# Editing a nanobody against an Imm40 family immunity protein

The target is an Imm40 family immunity protein from Gammaproteobacteria: MNIPEELKGKEITLGHLHLSEIAWRKIDALKLVGHLQSKGDFILGGDVLKKEVDGYRPNYDSWYLNQEDGDATQSAERARNYINKYPEGDYAFVFVVA

The starting nanobody, numbered sequentially rather than by an antibody scheme, is: EVQLVESGGGLVQPGGSLRLSCAASGFIFRAVKLYWVRQAPGKGLEWVATITSGLSYPYYVDSVKGRFTISRDNAKKSLYLQMNSLRAEDTAVYYCARGPPESILEEEGSLDIDYRGQGTLVTVSS

Predicted starting complex, target first:
């Protein structure tokens, strides 16, 4: 996944969990959703992490949708609606993209 | 139609091993949080393990830590539970289960199950 210039340096790495995936705080995650939408990418769902004493950890929360022909916009709206249910602050998001 | 089909159960002696499999169909497997849960005779449903979707990050109930390993193969749409050092108290019907389309502020060990399979019986006995 190519990272837009405005998001470079905003990555949350998960090396403390021995994971190579990149997580994003809410404000940055919402920007990434817009970027994925503009490229026509389908967002299948994602995982949520919460900031703990020893770094971000998955908090068991997730969302998903079935892949559907033809509408990356609907997948982006689903992701935005889900992410917006969380307050600003201690949450981060990892995306599953088709 | 959503389907979750467990297999690999059987009779095994204490200290033995079994590998459970769960074949999934009817949904986008790699986007979904998955569970193994079990029900011993005469008891309620017990959470055993969770594996998250995008991160494939595992969690376990304390009684199985170090003995059981949950894993997933997204290409094969399959969930697995490797069970080692089995004990009589592990005797149960084991179910593969999936989480709901959205979960929010879920606690560790919480069972918010959308679908589960019909189960596979594991008996640990001499």
């Amino acid at each position: 996944m190519n990272i837009p210039e405005e998001l470079k340096g905003k990555e949350i790495t998960l090396g403390h969990l021995h994971l190579s995936e990149i997580a994003w705080r809410k404000i940055d995650a919402l920007k990434l959703v817009g970027h994925l939408q503009s490229k026509g990418d389908f967002i299948l769902g994602g995982d949520v992490l919460k900031k703990e004493v020893d770094g971000y950890r998955p908090n068991y929360d997730s969302w998903y949708l079935n892949q559907e022909d033809g509408d990356a916009t609907q997948s982006a709206e689903r992701a935005r609606n889900y992410i917006n249910k969380y307050p600003e602050g201690d949450y981060a998001f990892v995306f599953v993209v088709a | 139609e959503v389907q979750l089909v467990e297999s690999g159960g059987g009779l095994v002696q204490p200290g033995g091993s079994l590998r459970l499999s769960c074949a999934a169909s009817g949904f986008i497997f790699r986007a979904v949080k998955l569970y193994w849960v079990r029900q011993a005779p005469g008891k309620g449903l017990e959470w055993v393990a969770t594996i998250t979707s995008g991160l494939s990050y595992p969690y376990y109930v304390d009684s199985v830590k170090g003995r059981f390993t949950i894993s997933r193969d997204n290409a094969k749409k399959s969930l697995y539970l490797q069970m080692n050092s089995l004990r009589a108290e592990d005797t149960a019907v084991y179910y593969c289960a999936r989480g709901p389309p959205e979960s929010i502020l879920e606690e560790e060990g919480s069972l918010d199950i959308d679908y589960r399979g019909q189960g596979t019986l594991v008996t640990v006995s001499s």

Nothing here is measured in a laboratory: every structure and outcome is a computed prediction.

1. The edit E102→Y, in the nanobody's CDR3, is predicted to be damaging. Glutamate forms salt bridges with target R78 and K85 and rests against Y82. Tyrosine keeps the Y82 contact and reaches target W63, but a neutral ring cannot replace the charge pairing, which probably explains the loss. The starting design remains the parent sequence.

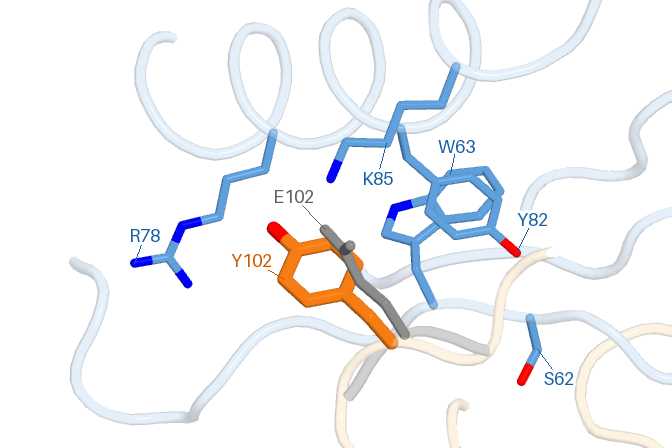
Binder edit E102→Y near target W63, R78, Y82 and K85, with the old side chain gray, the new one orange and target residues blue. In every panel, a dashed line is a polar contact in that particular model; the text counts only contacts that most of the models share.

2. With S103→R in CDR3, the mutant is predicted to bind worse. Both residues make backbone hydrogen bonds to target S62 and Y82, but serine's hydroxyl also bonds to the S62 backbone. Arginine reaches target Y60 and D61 instead, and binder E106 loses its backbone bond to D61. The longer side chain may disturb this network, and it is not kept.

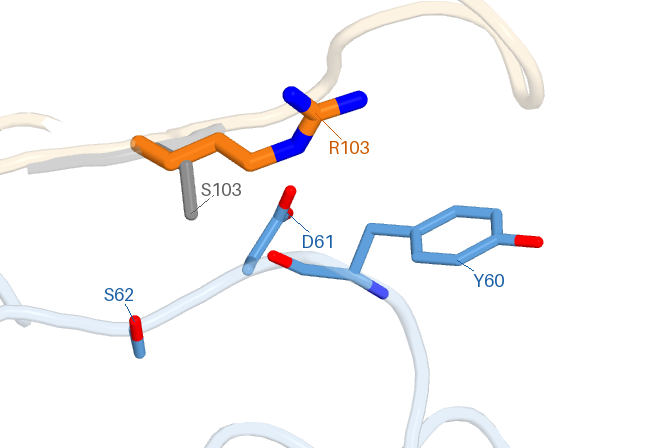
Binder edit S103→R beside target Y60, D61 and S62.

3. G54→A, in CDR2, is predicted to stabilize the complex. The backbone hydrogen bond to target D47 persists, while the added methyl group meets target D47 and V94. In this background, it plausibly fills a small space without displacing its neighbours. A54 enters the parent sequence.

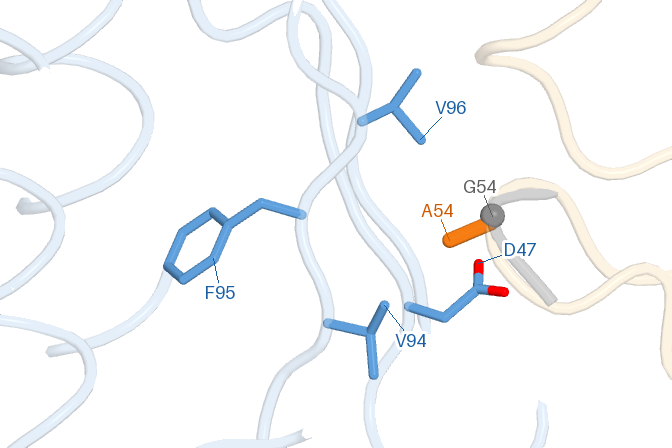
Binder edit G54→A with target D47, V94, F95 and V96.

4. Together, R30→Q and A31→S in CDR1 and S103→Y in CDR3 are predicted to be severely damaging. Glutamine gives up arginine's contact with target V96 and its hydrogen bond to the V97 backbone, joining binder residue 31 against target L44. Y103 leans on target Y60 but lacks serine's side-chain bond to S62. Either loop could be responsible, and all three edits are discarded.

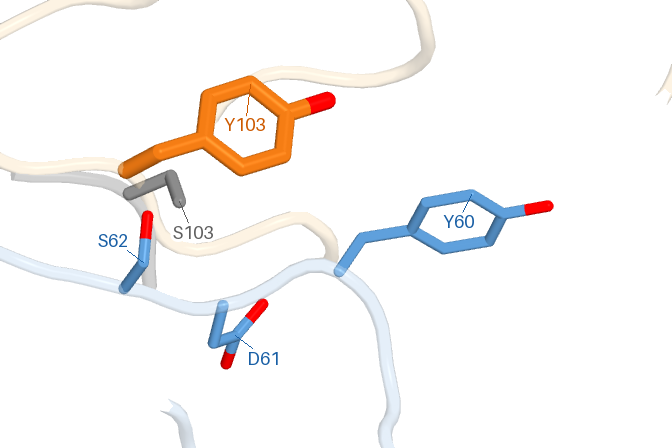
Binder edit S103→Y beside target Y60, D61 and S62.

5. The CDR3 mutant carrying R98→H, S103→N and E108→L underperforms in silico. Histidine makes fuller contact with target Y64, although binder D114 loses its hydrogen bond to that tyrosine. N103 drops the side-chain bond to target S62, and L108 touches target Y60 without glutamate's hydrogen bond. The added packing may not repay these polar losses, so the parent sequence stands.

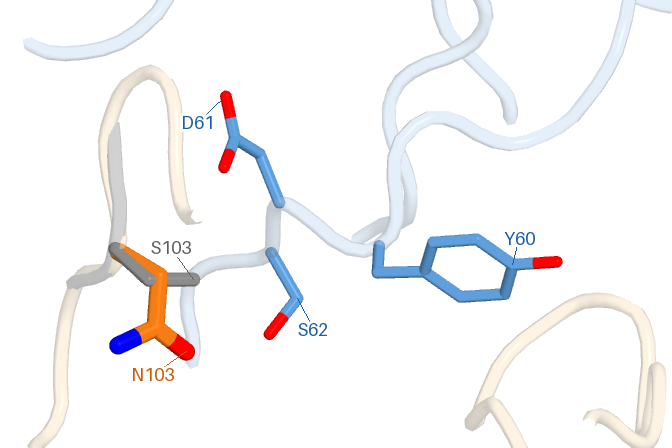
Binder edit S103→N with target Y60, D61 and S62.

6. Combining S53→A in CDR2 with P100→F and L105→N in CDR3 is predicted to be advantageous. Alanine loses the hydroxyl bond to target D47 but keeps the backbone bond. F100, like proline, only grazes target Y64. N105 retains the backbone bond to target D61 while giving up leucine's contacts with Y86 and Y91. These contacts do not explain the gain, and no single edit can be credited. All three join the parent sequence.

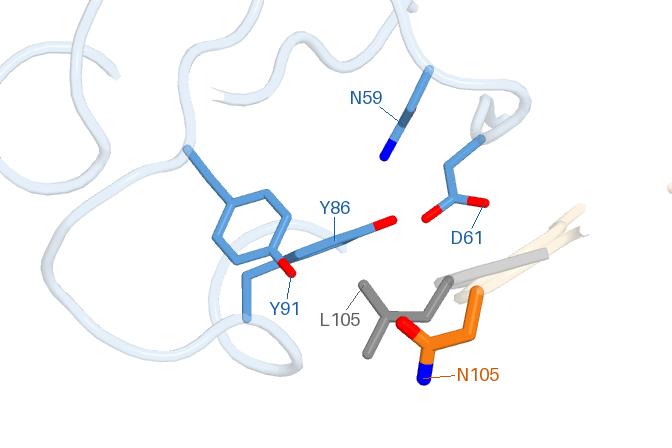
Binder edit L105→N near target N59, D61, Y86 and Y91.

7. F27→D, L55→I and E106→Y, one in each CDR, are predicted to be tolerated. D27 merely brushes target L44. Isoleucine stays against target L19, E21 and V94, exchanging L14 and L49 for P58, while Y106 preserves the contacts with target Y60 and D61. Elsewhere, new packing may offset lost hydrogen bonds. Without a clear gain, the edits are left behind.

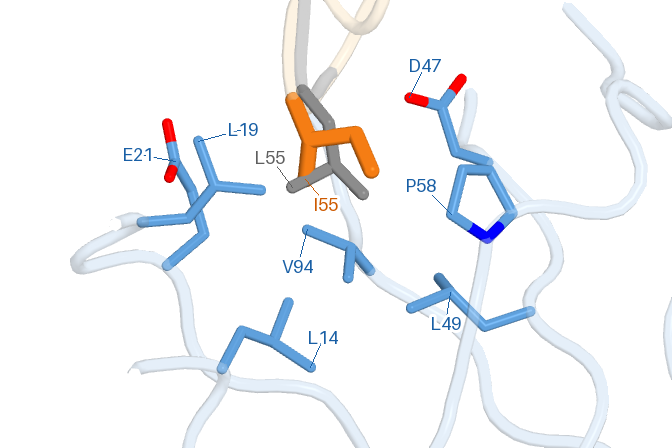
Binder edit L55→I among target L14, L19, E21, L49, P58 and V94.

8. The Y59→R mutant, altered in CDR2, is predicted to bind better. Arginine gives up tyrosine's packing and hydrogen bond with target P58 but stays against target Y60. Binder T52 and Y57 now meet Y60 as binder E106 and E108 leave it, and Y57 also reaches target L19. The benefit may come from this closer seating of CDR2. R59 is carried forward.

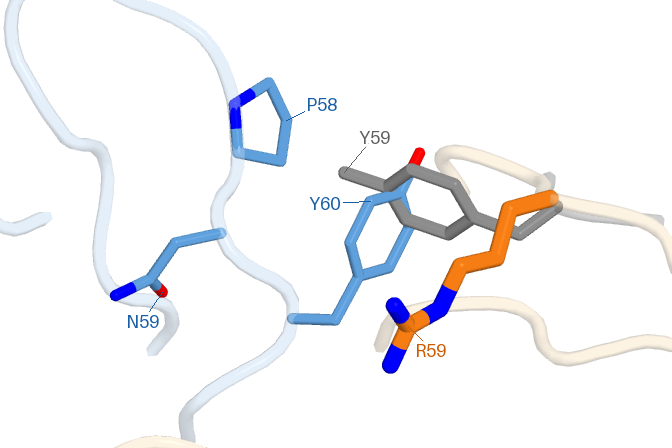
Binder edit Y59→R beside target P58, N59 and Y60.

9. I104→R, in CDR3, is predicted to be neutral. Isoleucine lies against target Y82, K85 and Y86, and arginine keeps the latter two contacts, although binder S103 loses its side-chain bond to target S62. Arginine's long hydrocarbon stem may stand in for isoleucine here. The parent sequence retains I104.

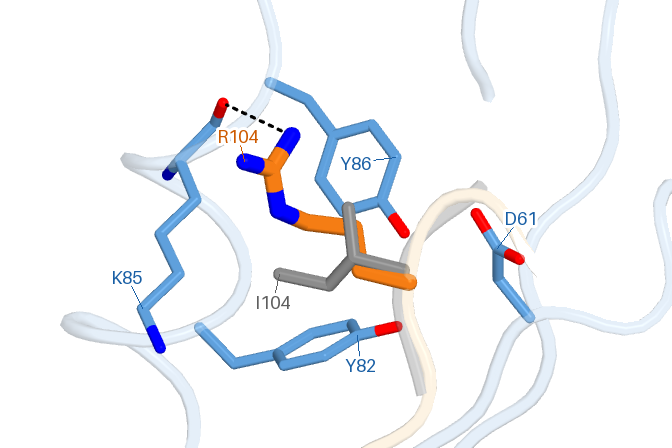
Binder edit I104→R with target D61, Y82, K85 and Y86.

10. Y57→F, in CDR2, leaves predicted binding about the same. Removing the hydroxyl removes a hydrogen bond to target R57, but the ring still sits among target L17, L19, P58 and Y60. This suggests that the ring matters more than its polar tip. The edit is not adopted.

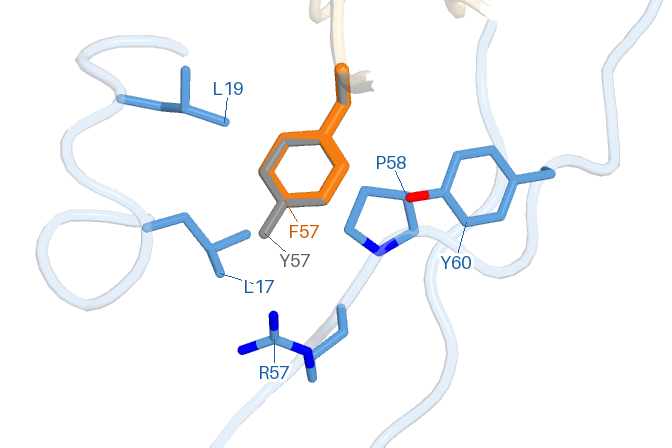
Binder edit Y57→F among target L17, L19, R57, P58 and Y60.

11. R59→Y in CDR2, with N105→I and E106→S in CDR3, is predicted to destabilize the complex. The restored tyrosine touches target Y60, and I105 keeps the backbone bond to target D61, but S106 loses its own. Binder S103 also loses its side-chain bond to target S62, and binder I104 trades target Y86 for D61. Both the reversal at 59 and a looser CDR3 may contribute. The parent sequence is unchanged.

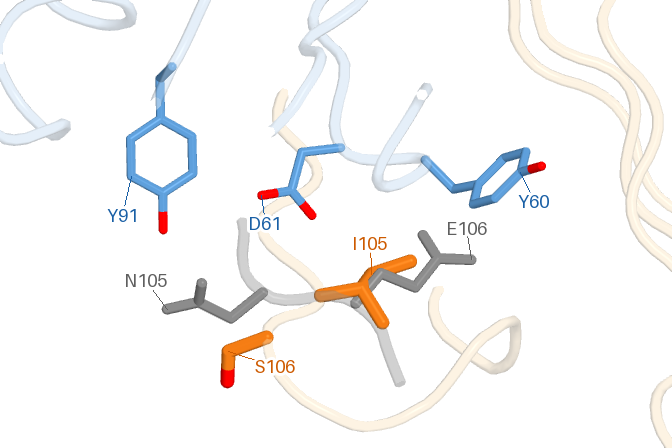
Binder edits N105→I and E106→S near target Y60, D61 and Y91.

12. A mutant with A53→S and R59→Y in CDR2 and S110→R in CDR3 is predicted to bind far worse. S53 and Y59 regain hydrogen bonds to target D47 and P58, respectively, while residue 110 makes no lasting contact in either form. Binder T52 and Y57 leave target Y60, and Y57 also leaves target L19. Undoing that CDR2 packing may outweigh the recovered bonds, though no edit is isolated. None is kept.

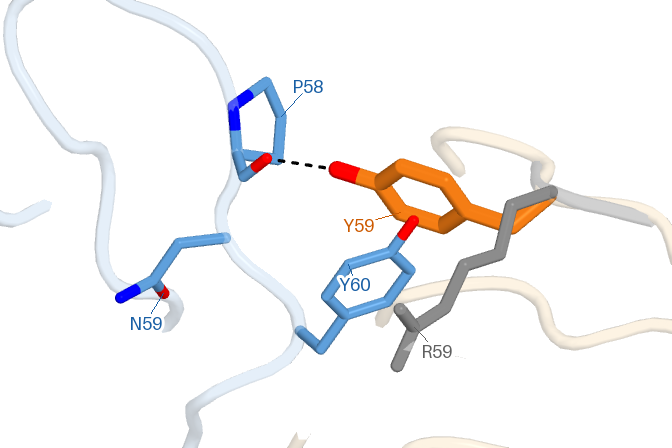
Binder edit R59→Y beside target P58, N59 and Y60.

13. G99→A, in CDR3, is predicted to be tolerated. Either residue hydrogen-bonds to target Y64 through its backbone, and the added methyl finds no new partner. It appears to fit without contributing, and the parent sequence keeps glycine.

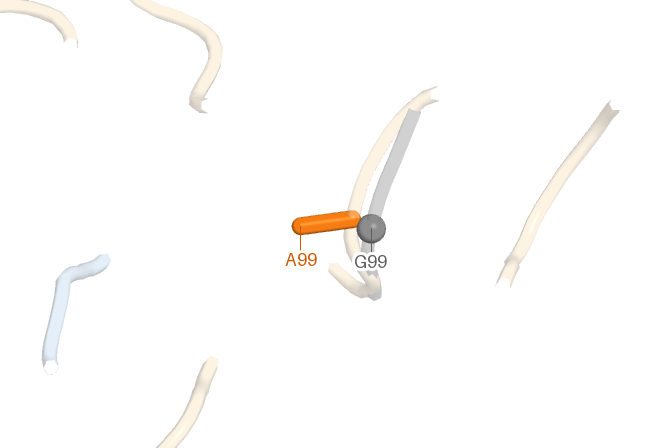
Binder edit G99→A, with no target residue near enough to be drawn.

14. With D114→S in CDR3, the mutant performs much like the parent sequence in silico. In this background aspartate has only glancing contact with target Y64, as does serine. The negative charge therefore seems dispensable, but removing it brings no clear benefit, and D114 stays.

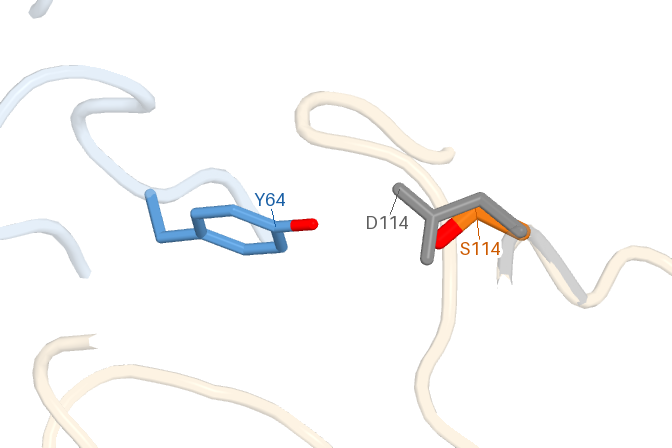
Binder edit D114→S near target Y64.

15. A53→S and P58→T in CDR2, together with E106→R in CDR3, are predicted to be damaging. Serine again adds a bond to target D47, and threonine preserves proline's backbone bond to target Y60. R106 loses the backbone bond to target D61, while binder S103 loses its side-chain bond to target S62. Weaker CDR3 anchoring is one possible cause, but the edits cannot be separated. All are set aside.

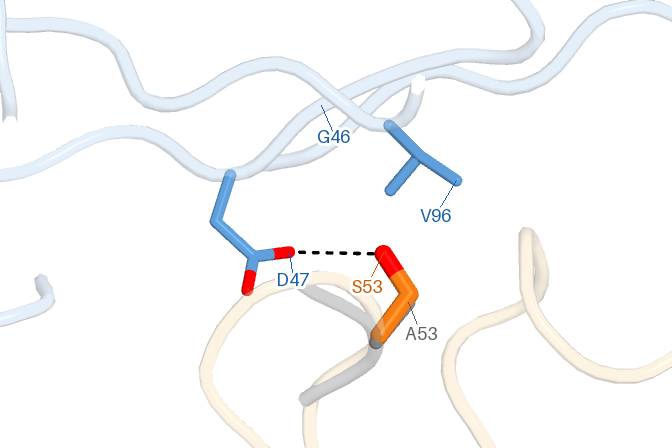
Binder edit A53→S with target G46, D47 and V96.

16. The CDR2 reversal A54→G is predicted to be neutral. Glycine keeps its backbone bond to target D47 but loses the methyl contacts with D47 and V94, and binder A53 loses its bond to D47. The contacts do not explain why this costs so little; alanine's earlier advantage may depend on the surrounding sequence. The parent sequence keeps A54.

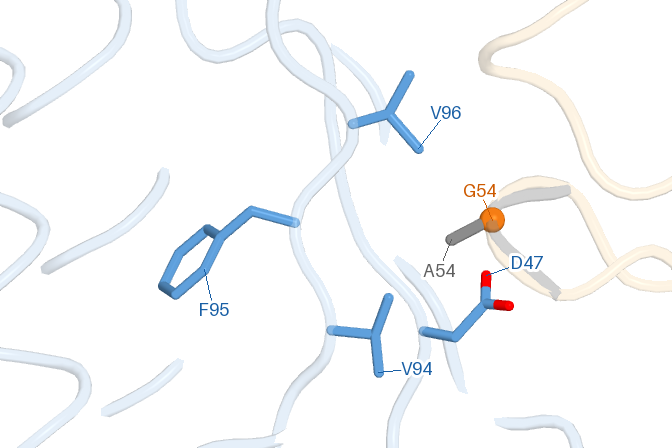
Binder edit A54→G with target D47, V94, F95 and V96.

17. The CDR3 edits P101→V, S103→T and I104→T are predicted to be tolerated together. Valine maintains backbone pairing with target Y64, losing contact with N66 but gaining a backbone bond to R78. T103, which also carries a hydroxyl, reproduces serine's bonds to target S62 and Y82. T104 still touches target Y82 and Y86, though not K85. The preserved bonding probably accounts for the even result, and the parent sequence stands.

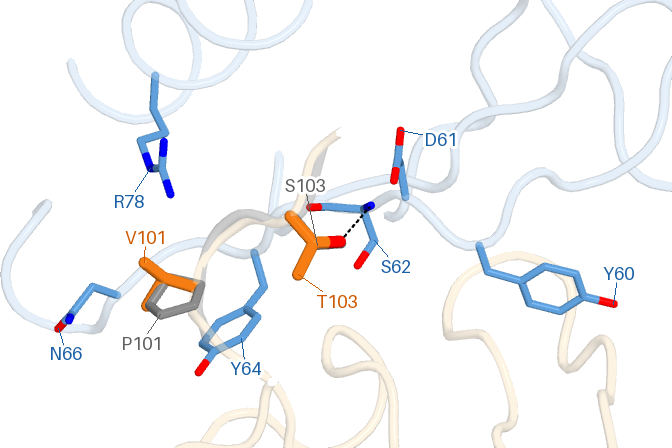
Binder edits S103→T and P101→V near target S62, Y64, N66 and R78.

18. The CDR2 mutant carrying T52→H, A54→V and L55→V greatly underperforms in silico. H52 and V54 keep their bonds to target D47, with histidine reaching target P58 and valine reaching E21 and V96. The shorter V55 loses target L14, E21 and L49. Binder Y57 also leaves target L19 and Y60, and binder R30 loses its bond to target V97. Extra bulk at 52 and 54 may shift the loop while V55 underfills its site. These edits are discarded.

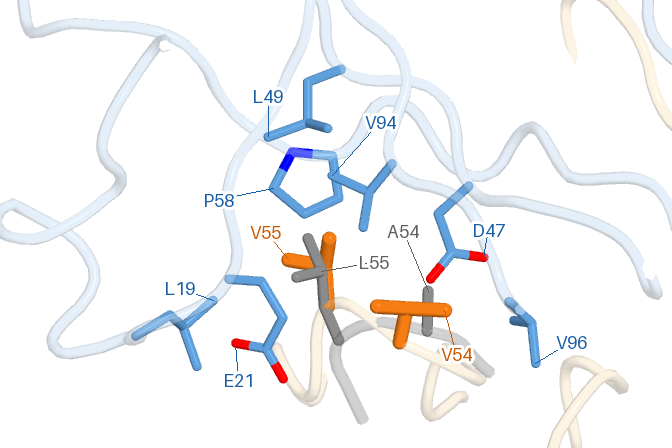
Binder edits L55→V and A54→V among target L19, E21, D47, L49, V94 and V96.

The best design is mutant 8, which carries S53→A, G54→A, Y59→R, P100→F and L105→N. It is predicted to bind far better than the starting design, with a confidently modelled interface.

Its sequence is: EVQLVESGGGLVQPGGSLRLSCAASGFIFRAVKLYWVRQAPGKGLEWVATITAALSYPRYVDSVKGRFTISRDNAKKSLYLQMNSLRAEDTAVYYCARGFPESINEEEGSLDIDYRGQGTLVTVSS

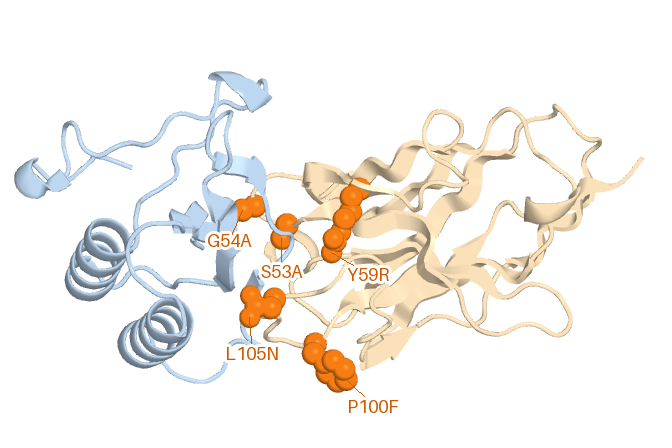
The final complex, with the target pale blue, the binder pale orange and side chains that differ from the start as orange spheres.

Against this target, the predictions favor a CDR2 that hydrogen-bonds to target D47 while covering the neighbouring hydrophobic surface. That points to compact residues at binder positions 52 to 54, leucine or isoleucine at 55, and an aromatic ring at 57, whose hydroxyl is optional. Arginine is preferred to tyrosine at 59, beside target Y60. In CDR1, the best design keeps I28 and A31 against target L44, and R30 against target V96 and V97.

In CDR3, the predictions favor preserving the backbone bonds to target D61, S62 and Y64. Binder position 102 suits glutamate, which pairs with target R78 and K85, and 103 suits a small hydroxyl-bearing residue, serine or threonine. Positions 99, 104 and 114 accept the substitutions tried, while A53, F100 and N105 are supported only as a group.

The predictions argue against replacing the binder's acid at 102 with tyrosine, placing a large side chain at 103, or enlarging 52 and 54 while shortening 55. An added hydrogen bond is not reason enough to keep an edit, since mutants that restore bonds to target D47 or P58 can still be predicted to bind worse.